# Substitutions in a minibinder against a Methanobacterium THUMP domain-containing protein

Target sequence: MCTNEKFDILVMLKNHDPDELEDILSKIKDMNTSANKESQYFYIKECEVLKTLLIESNLDSKCTAHKLREDHGETVSYAVHMDGAVKTSLRCILQKVVELLDSKIKEGDSFKVVSNLRSMNLKSSEELNAAVSKEIENKLNLRCDEENPYWIVQLEVLGENTGITIFKHKNLLEMIQTH

Starting binder, 94 residues: NATLIGYWPAMGIPLMLRPAGQPDGRWIVNLRLERSAATPTPEQRRALEETFDRLERDTREFLERQGVPEAEIRRAMEELRRARREVLEEFDRR

Modelled complex:
């Protein structure tokens, strides 16, 4: 019911031309060195948001997203691992965020919600962030900390699909700096 | 317009699926063996058949999620099956 397109990596391209797709395919192929390669796969999917690719795989999505960011090349402007993906609706987003965050938190952890509206399916990032923050506080009894959160809950709204990634604030600089 | 590119690294089998850009709703389906792919063992051959079954299911589900009309889906899946047969024949020649 809340599942739509499956993906565990979000990629945004600089130009969205055929050479960029081949470059991404080539980079992912080069990562493939593990002993269990026979069962490994990935799908690269275009979506309605321009210059955006959704990758579904059974690979290490954090390592893959990192590798895609490393080249400093002209191909990838943004790549991030997704912990979950749901259809774009407030109900599905709230449900999935609580599910994902509950599996990671410890007593006393703080959080902050950020969102990127890459499409017009939702109208207000502020309203979305507020609704998600309220649900986290109510269901998980965690404190929102706008200045120094422990967890960042990041939402990527991509037309009919919303990706969710949850990471430690201290890791934010590492992810941004590999663009 | 939705594009699906799939890849199985162990077998060297890329799939590309995209609209042909024509009013008749045709889809371009390219599934083929990379030239560097090793000849499969009998165990790998069985795993390949399972992989193709999965690929067909995943491709159909993808097209359904994109809202593609059933007639276009059936046509695309026929092309995928044809390409699947060609890949298996290529392995048999190696």
């Amino acid at each position: 019911m809340c599942t739509n397109e499956k993906f565990d990596i979000l990629v945004m391209l600089k130009n969205h031309d055929p050479d960029e797709l081949e470059d991404i395919l080539s980079k992912i192929k080069d990562m493939n060195t593990s002993a269990n390669k026979e069962s490994q796969y990935f799908y690269i999917k275009e979506c309605e948001v321009l210059k955006t690719l959704l990758i579904e795989s059974n690979l290490d999505s954090k390592c893959t997203a990192h590798k895609l960011r490393e080249d400093h090349g002209e191909t990838v402007s943004y790549a991030v691992h997704m912990d979950g993906a749901v259809k774009t609706s407030l109900r599905c987003i709230l449900q999935k965020v609580v599910e994902l965050l509950d599996s990671k938190i410890k007593e006393g952890d703080s959080f902050k919600v950020v969102s990127n509206l890459r499409s017009m399916n939702l109208k207000s990032s502020e309203e979305l962030n507020a609704a998600v923050s309220k649900e986290i506080e109510n269901k998980l009894n965690l404190r929102c900390d706008e200045e120094n959160p422990y967890w960042i809950v990041q939402l990527e709204v991509l037309g009919e699909n919303t990706g969710i990634t949850i990471f430690k604030h201290k890791n934010l600089l590492e992810m941004i700096q590999t663009h | 317009n939705a594009t699906l590119i799939g890849y199985w690294p162990a077998m060297g089998i890329p799939l590309m699926l995209r609209p042909a850009g024509q009013p008749d709703g045709r889809w371009i389906v390219n599934l083929r063996l990379e030239r560097s792919a090793a000849t499969p063992t009998p165990e790998q051959r069985r795993a390949l058949e399972e992989t193709f079954d999965r690929l067909e299911r995943d491709t159909r589900e993808f097209l359904e999620r994109q809202g593609v009309p059933e007639a276009e889906i059936r046509r695309a899946m026929e092309e995928l099956r044809r390409a699947r047969r060609e890949v298996l024949e290529e392995f048999d020649r190696r």

The site centres on the target's Phe42–Glu46 strand, which pairs with the binder's first strand. Beside it lie a target helix bearing Leu21, Leu25 and Lys29, the loop from Asn36 to Tyr41, and the N-terminal Glu5 and Lys6. All structures and binding effects described here are computed, and none should be taken as an experimental result.

## 1. p.Ile5Phe

Binder Ile5 packs against target Leu21 and forms a backbone hydrogen bond with Ile44. Predicted affinity is essentially unchanged, and the substitution is not kept. Phenylalanine preserves the hydrogen bond but rests on Leu25 and Ile44, apparently trading one hydrophobic contact for another.

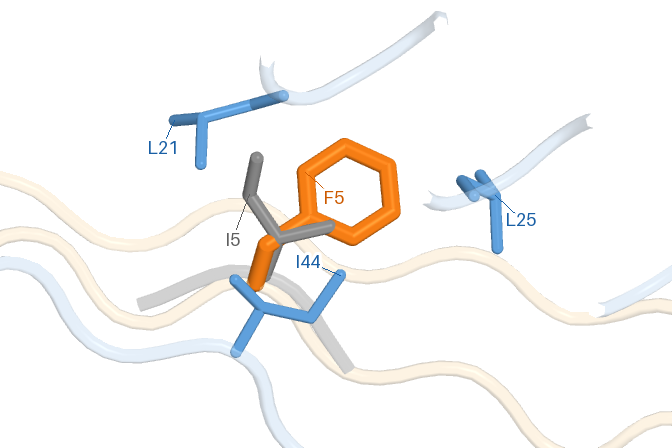
Binder p.Ile5Phe with target Leu21, Leu25 and Ile44; old side chains are gray, new ones orange and target residues blue. In every panel, a dashed line is a polar contact in that particular model; a bond that most other predictions lack is treated as absent in the text.

## 2. p.Leu55Lys

Leu55, in the binder's first helix, only grazes target Tyr43. The mutant is strongly disfavored by the calculation, which yields no reliable complex. The lysine's charge may disrupt hydrophobic packing within the binder.

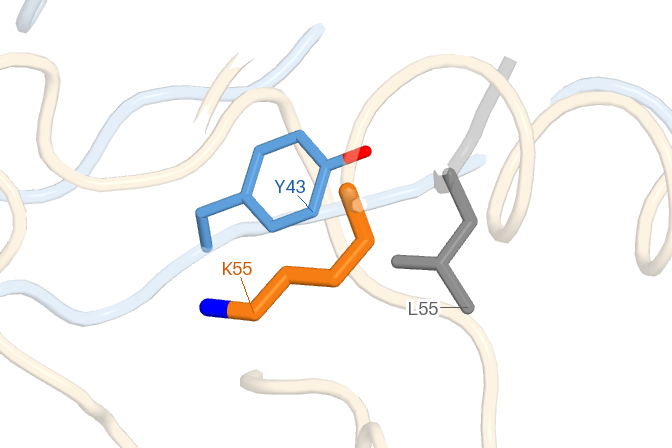
p.Leu55Lys overlaid on the earlier design's pose, with target Tyr43.

## 3. p.Ala10Leu

Binder loop residue Ala10 lies against target Lys37 and Glu38. With leucine, predicted affinity falls sharply and the binding mode becomes uncertain. The meeting of these loops may be specifically suited to alanine's small methyl group.

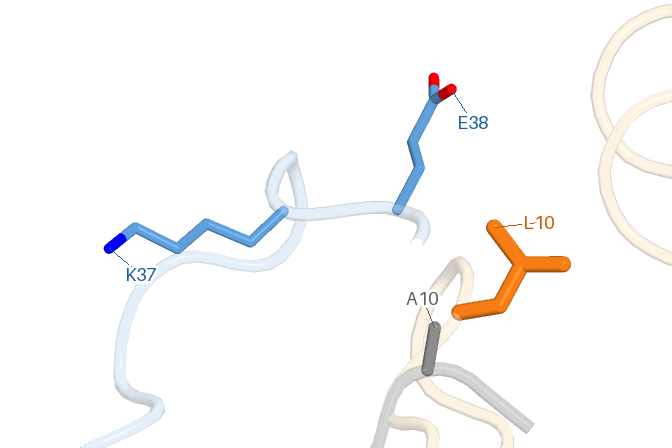
p.Ala10Leu beside target Lys37 and Glu38.

## 4. p.Arg54Met + p.Gln66Asn

On the binder's first helix, Arg54 packs on and hydrogen-bonds to target Tyr41, while Gln66 hydrogen-bonds to Glu5. This mutant comes out far behind in the prediction, without a dependable pose. Methionine lacks arginine's hydrogen-bond donors and asparagine has less reach than glutamine, so either could be responsible.

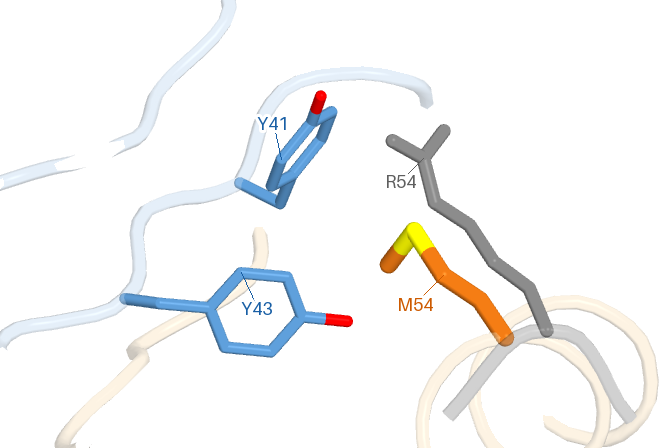
p.Arg54Met superimposed on the earlier pose, with target Tyr41 and Tyr43.

## 5. p.Glu34Lys + p.Phe62Leu

Binder Glu34 forms a salt bridge with target Lys29, and helical Phe62 packs on Glu5 and Lys45. The pair is expected to reduce affinity greatly, and the binder cannot be placed with confidence. Charge reversal could repel Lys29, and leucine offers less packing surface, but the effects cannot be separated.

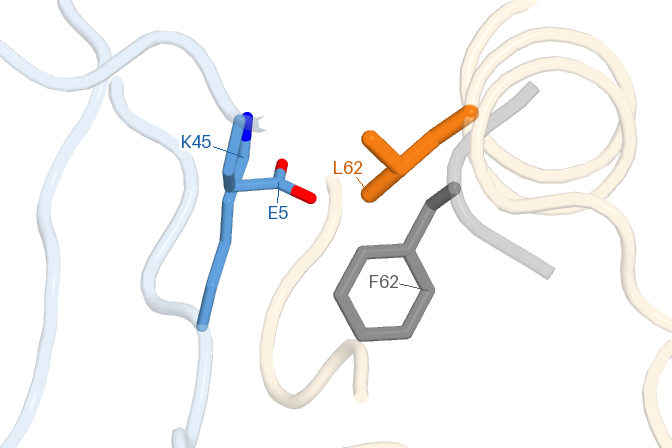
p.Phe62Leu with target Glu5 and Lys45.

## 6. p.Ala10Ser

Here binder Ala10, which contacts target Lys37 and Glu38, receives a small polar replacement. The mutant is much inferior by the score and has no well-defined pose. Since serine and leucine both fare poorly, the position seems to need a side chain that is both small and nonpolar.

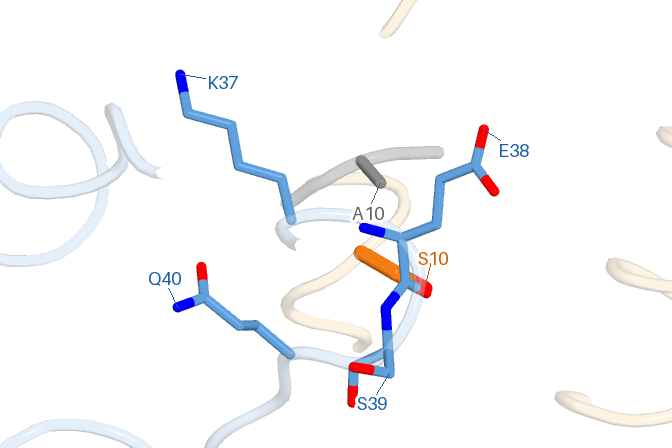
p.Ala10Ser laid over the earlier pose, with target Lys37, Glu38, Ser39 and Gln40.

## 7. p.Gln44Lys

Gln44, in the binder's first helix, has no persistent target contact. Predicted affinity nevertheless falls steeply, and no convincing complex emerges. The contacts do not explain this loss.

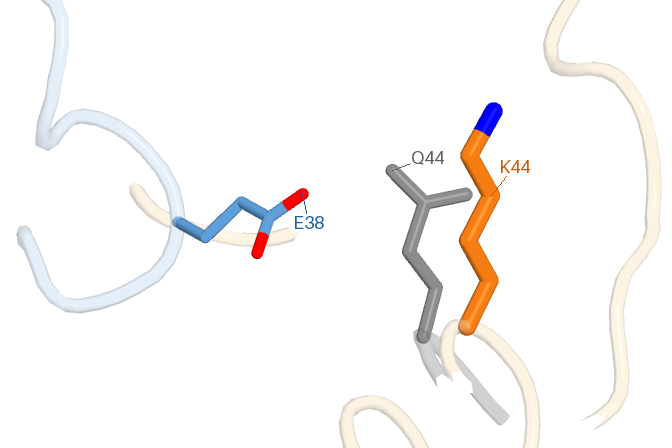
p.Gln44Lys placed on the earlier pose, with target Glu38.

## 8. p.Phe52Leu

Phe52, in the same binder helix, also lacks a steady partner on the target. The substitution is expected to enhance affinity greatly, and this mutant becomes the best design so far. Leucine stays clear of the target too, so the benefit is presumably indirect, perhaps through better packing of the helix within the binder.

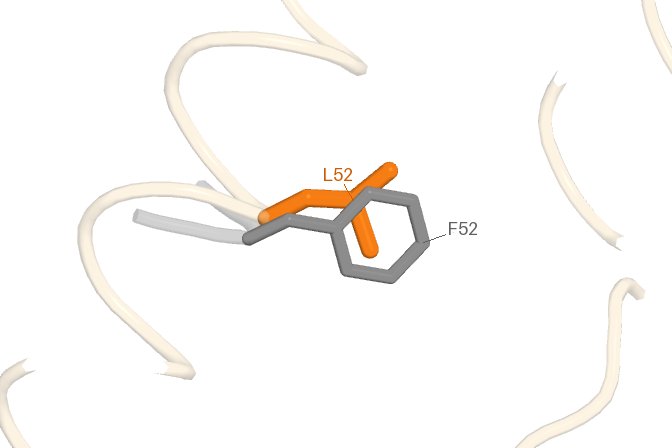
p.Phe52Leu, with no target residue near enough to draw.

## 9. p.Thr39Arg

Thr39 occupies a binder loop and makes no lasting target contact. The calculation rates the mutant about level with the best design so far, which is retained. Arginine finds no partner either, consistent with a tolerant position outside the interface.

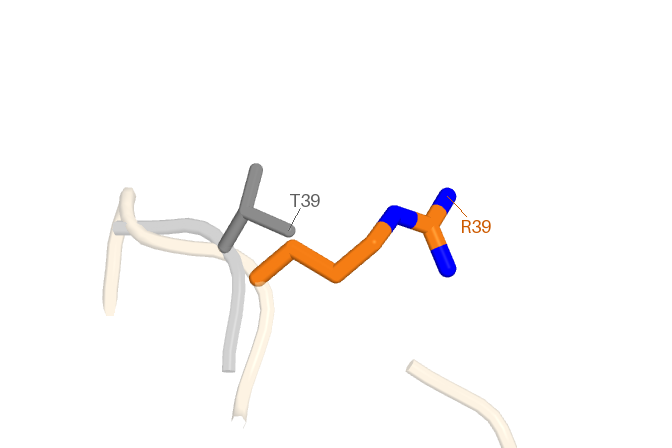
p.Thr39Arg, with no target residue within drawing range.

## 10. p.Asp58Glu + p.Phe62Asp

Binder Asp58 packs against target Tyr43 and hydrogen-bonds to it, while Phe62 now rests on Lys45. The mutant is heavily disfavored by the calculation, and its docking is unresolved. The longer glutamate may misalign the hydrogen bond, while aspartate replaces an aromatic surface with negative charge near target Glu5. Both mutants lacking Phe62 do badly, though each carries another substitution.

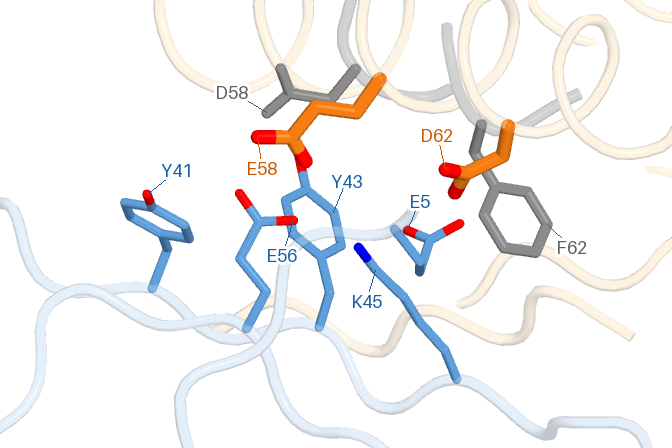
p.Asp58Glu + p.Phe62Asp overlaid on the earlier pose, with target Glu5, Tyr41, Tyr43, Lys45 and Glu56.

## 11. p.Ile5Met + p.Tyr7Val

In the binder's pairing strand, Ile5 touches target Leu21, and Tyr7 packs on Leu25, Lys29 and Phe42. Predicted affinity falls, and the pair is discarded. Backbone pairing survives, Met5 shifts to Leu25, Val7 keeps the tyrosine's partners, and binder Pro9 gains contact with Phe42. Valine may cover this patch less fully, although the flexible methionine could also contribute.

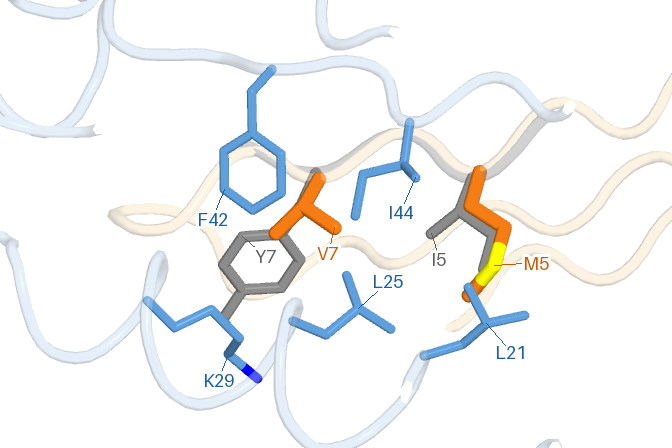
p.Ile5Met + p.Tyr7Val with target Leu21, Leu25, Lys29, Phe42 and Ile44.

## 12. p.Ala2Tyr + p.Tyr7Trp

Binder Ala2 just brushes target Glu46, while Tyr7 spans Leu25, Lys29 and Phe42. This mutant comes out behind in the prediction. Tyr2 makes no stable contact, and Trp7 keeps Lys29 and Phe42 but exchanges Leu25 for the polar Asn32. The larger ring may fit less well, though its effect is not isolated.

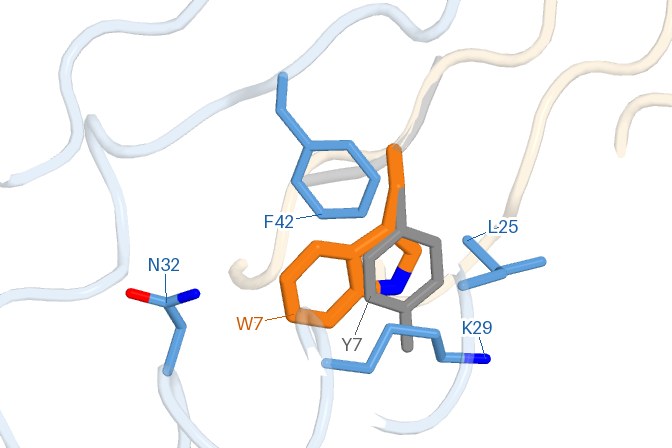
p.Tyr7Trp with target Leu25, Lys29, Asn32 and Phe42.

## 13. p.Gly6Ala

Gly6, within the binder's pairing strand, makes only glancing contact with target Phe42 and Tyr43. Alanine is expected to reduce affinity severely. Its methyl group packs on Tyr43, and binder Ala10 picks up contact with Lys37, so added contacts need not help. Any side chain here may crowd Tyr43 or strain the paired backbone.

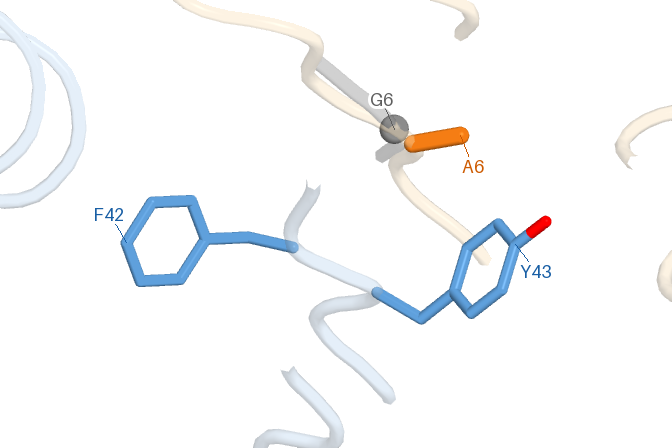
p.Gly6Ala with target Phe42 and Tyr43.

## 14. p.Trp8Tyr + p.Glu50Arg

Binder strand residue Trp8 packs on target Tyr41 and Tyr43, whereas helical Glu50 has no regular partner. Predicted affinity rises, and both substitutions join Leu52 in the best design so far. Tyr8 preserves the aromatic packing and adds a hydrogen bond to Tyr43, while Arg50 forms a salt bridge with Glu38. Binder Ala47 also meets Glu38, although Tyr7 loses contact with Leu25. Either new polar interaction could account for the gain.

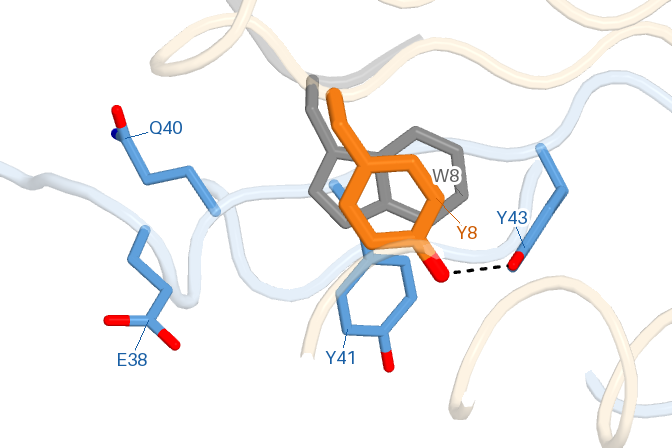
p.Trp8Tyr with target Glu38, Gln40, Tyr41 and Tyr43.

## 15. p.Gly6Leu + p.Tyr8Gln

Binder Gly6 lightly touches target Phe42 and Tyr43, and Tyr8 packs on Tyr41 and Tyr43, hydrogen-bonding to the latter. The mutant is far inferior by the score, with no trustworthy pose. Leucine plausibly worsens the crowding suspected with alanine, and glutamine gives up the aromatic ring; their shares are unknown.

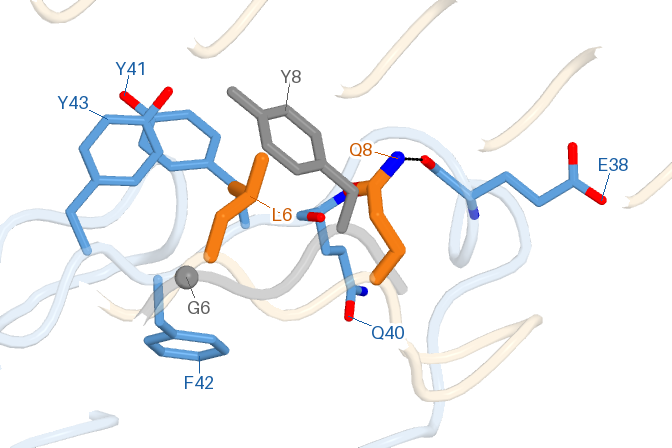
p.Gly6Leu + p.Tyr8Gln with target Glu38, Gln40, Tyr41, Phe42 and Tyr43.

## 16. p.Pro14Glu

Pro14, in the binder's second strand, makes no sustained target contact. Glutamate is favored by the calculation and is kept. It packs against target Lys29 and joins binder Glu34 in salt-bridging it, a likely source of the gain; removing proline may also relax the strand. Binder Thr3 gains contact with Leu21 and a backbone hydrogen bond to Glu46. Binder Ile5 moves from Leu25 toward Glu22, while Tyr7 loses packing on Phe42 and Phe62 on Lys45.

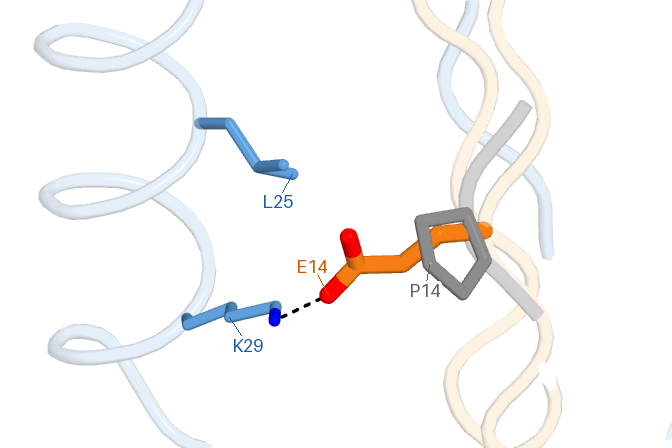
p.Pro14Glu with target Leu25 and Lys29.

## The best design and what the target favors

The best design overall carries p.Trp8Tyr + p.Pro14Glu + p.Glu50Arg + p.Phe52Leu. It comes out far ahead of the starting binder in the prediction, with a confidently modelled interface.

Final sequence: NATLIGYYPAMGIELMLRPAGQPDGRWIVNLRLERSAATPTPEQRRALERTLDRLERDTREFLERQGVPEAEIRRAMEELRRARREVLEEFDRR

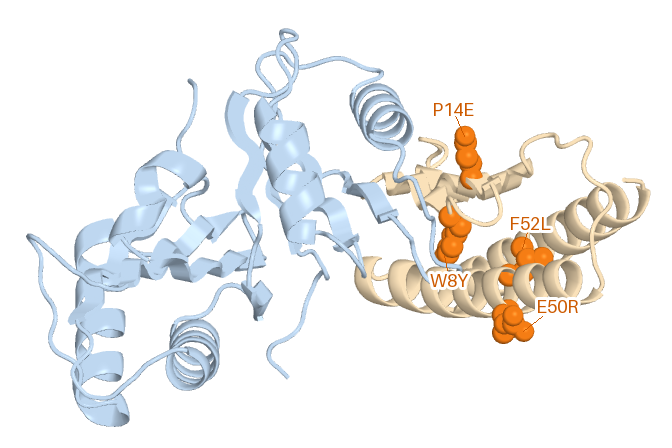
The final complex, with the target pale blue, the binder pale orange and side chains that differ from the start as orange spheres.

The predictions favor a binder strand whose positions 3, 5 and 7 pair with target Glu46, Ile44 and Phe42. Position 5 suits a hydrophobic residue, isoleucine or phenylalanine, while tyrosine at 7 covers Leu25 and Lys29. Glycine at 6 and alanine at 10 appear to be strict requirements. Target Tyr41 and Tyr43 are served by an aromatic residue at 8, together with binder Arg54 and Asp58, and Phe62 packs near target Glu5.

Around this core, the calculations favor complementary charges: glutamates at 14 and 34 facing target Lys29 and, on evidence shared with Tyr8, arginine at 50 facing Glu38. Leucine at 52 is strongly preferred to phenylalanine despite lying outside the interface. They argue against adding a side chain at 6, adding bulk or polarity at 10, and placing lysine at 44 or 55. Replacing Tyr7, Glu34, Arg54, Asp58, Phe62 or Gln66 also looks risky, although that evidence comes only from paired substitutions.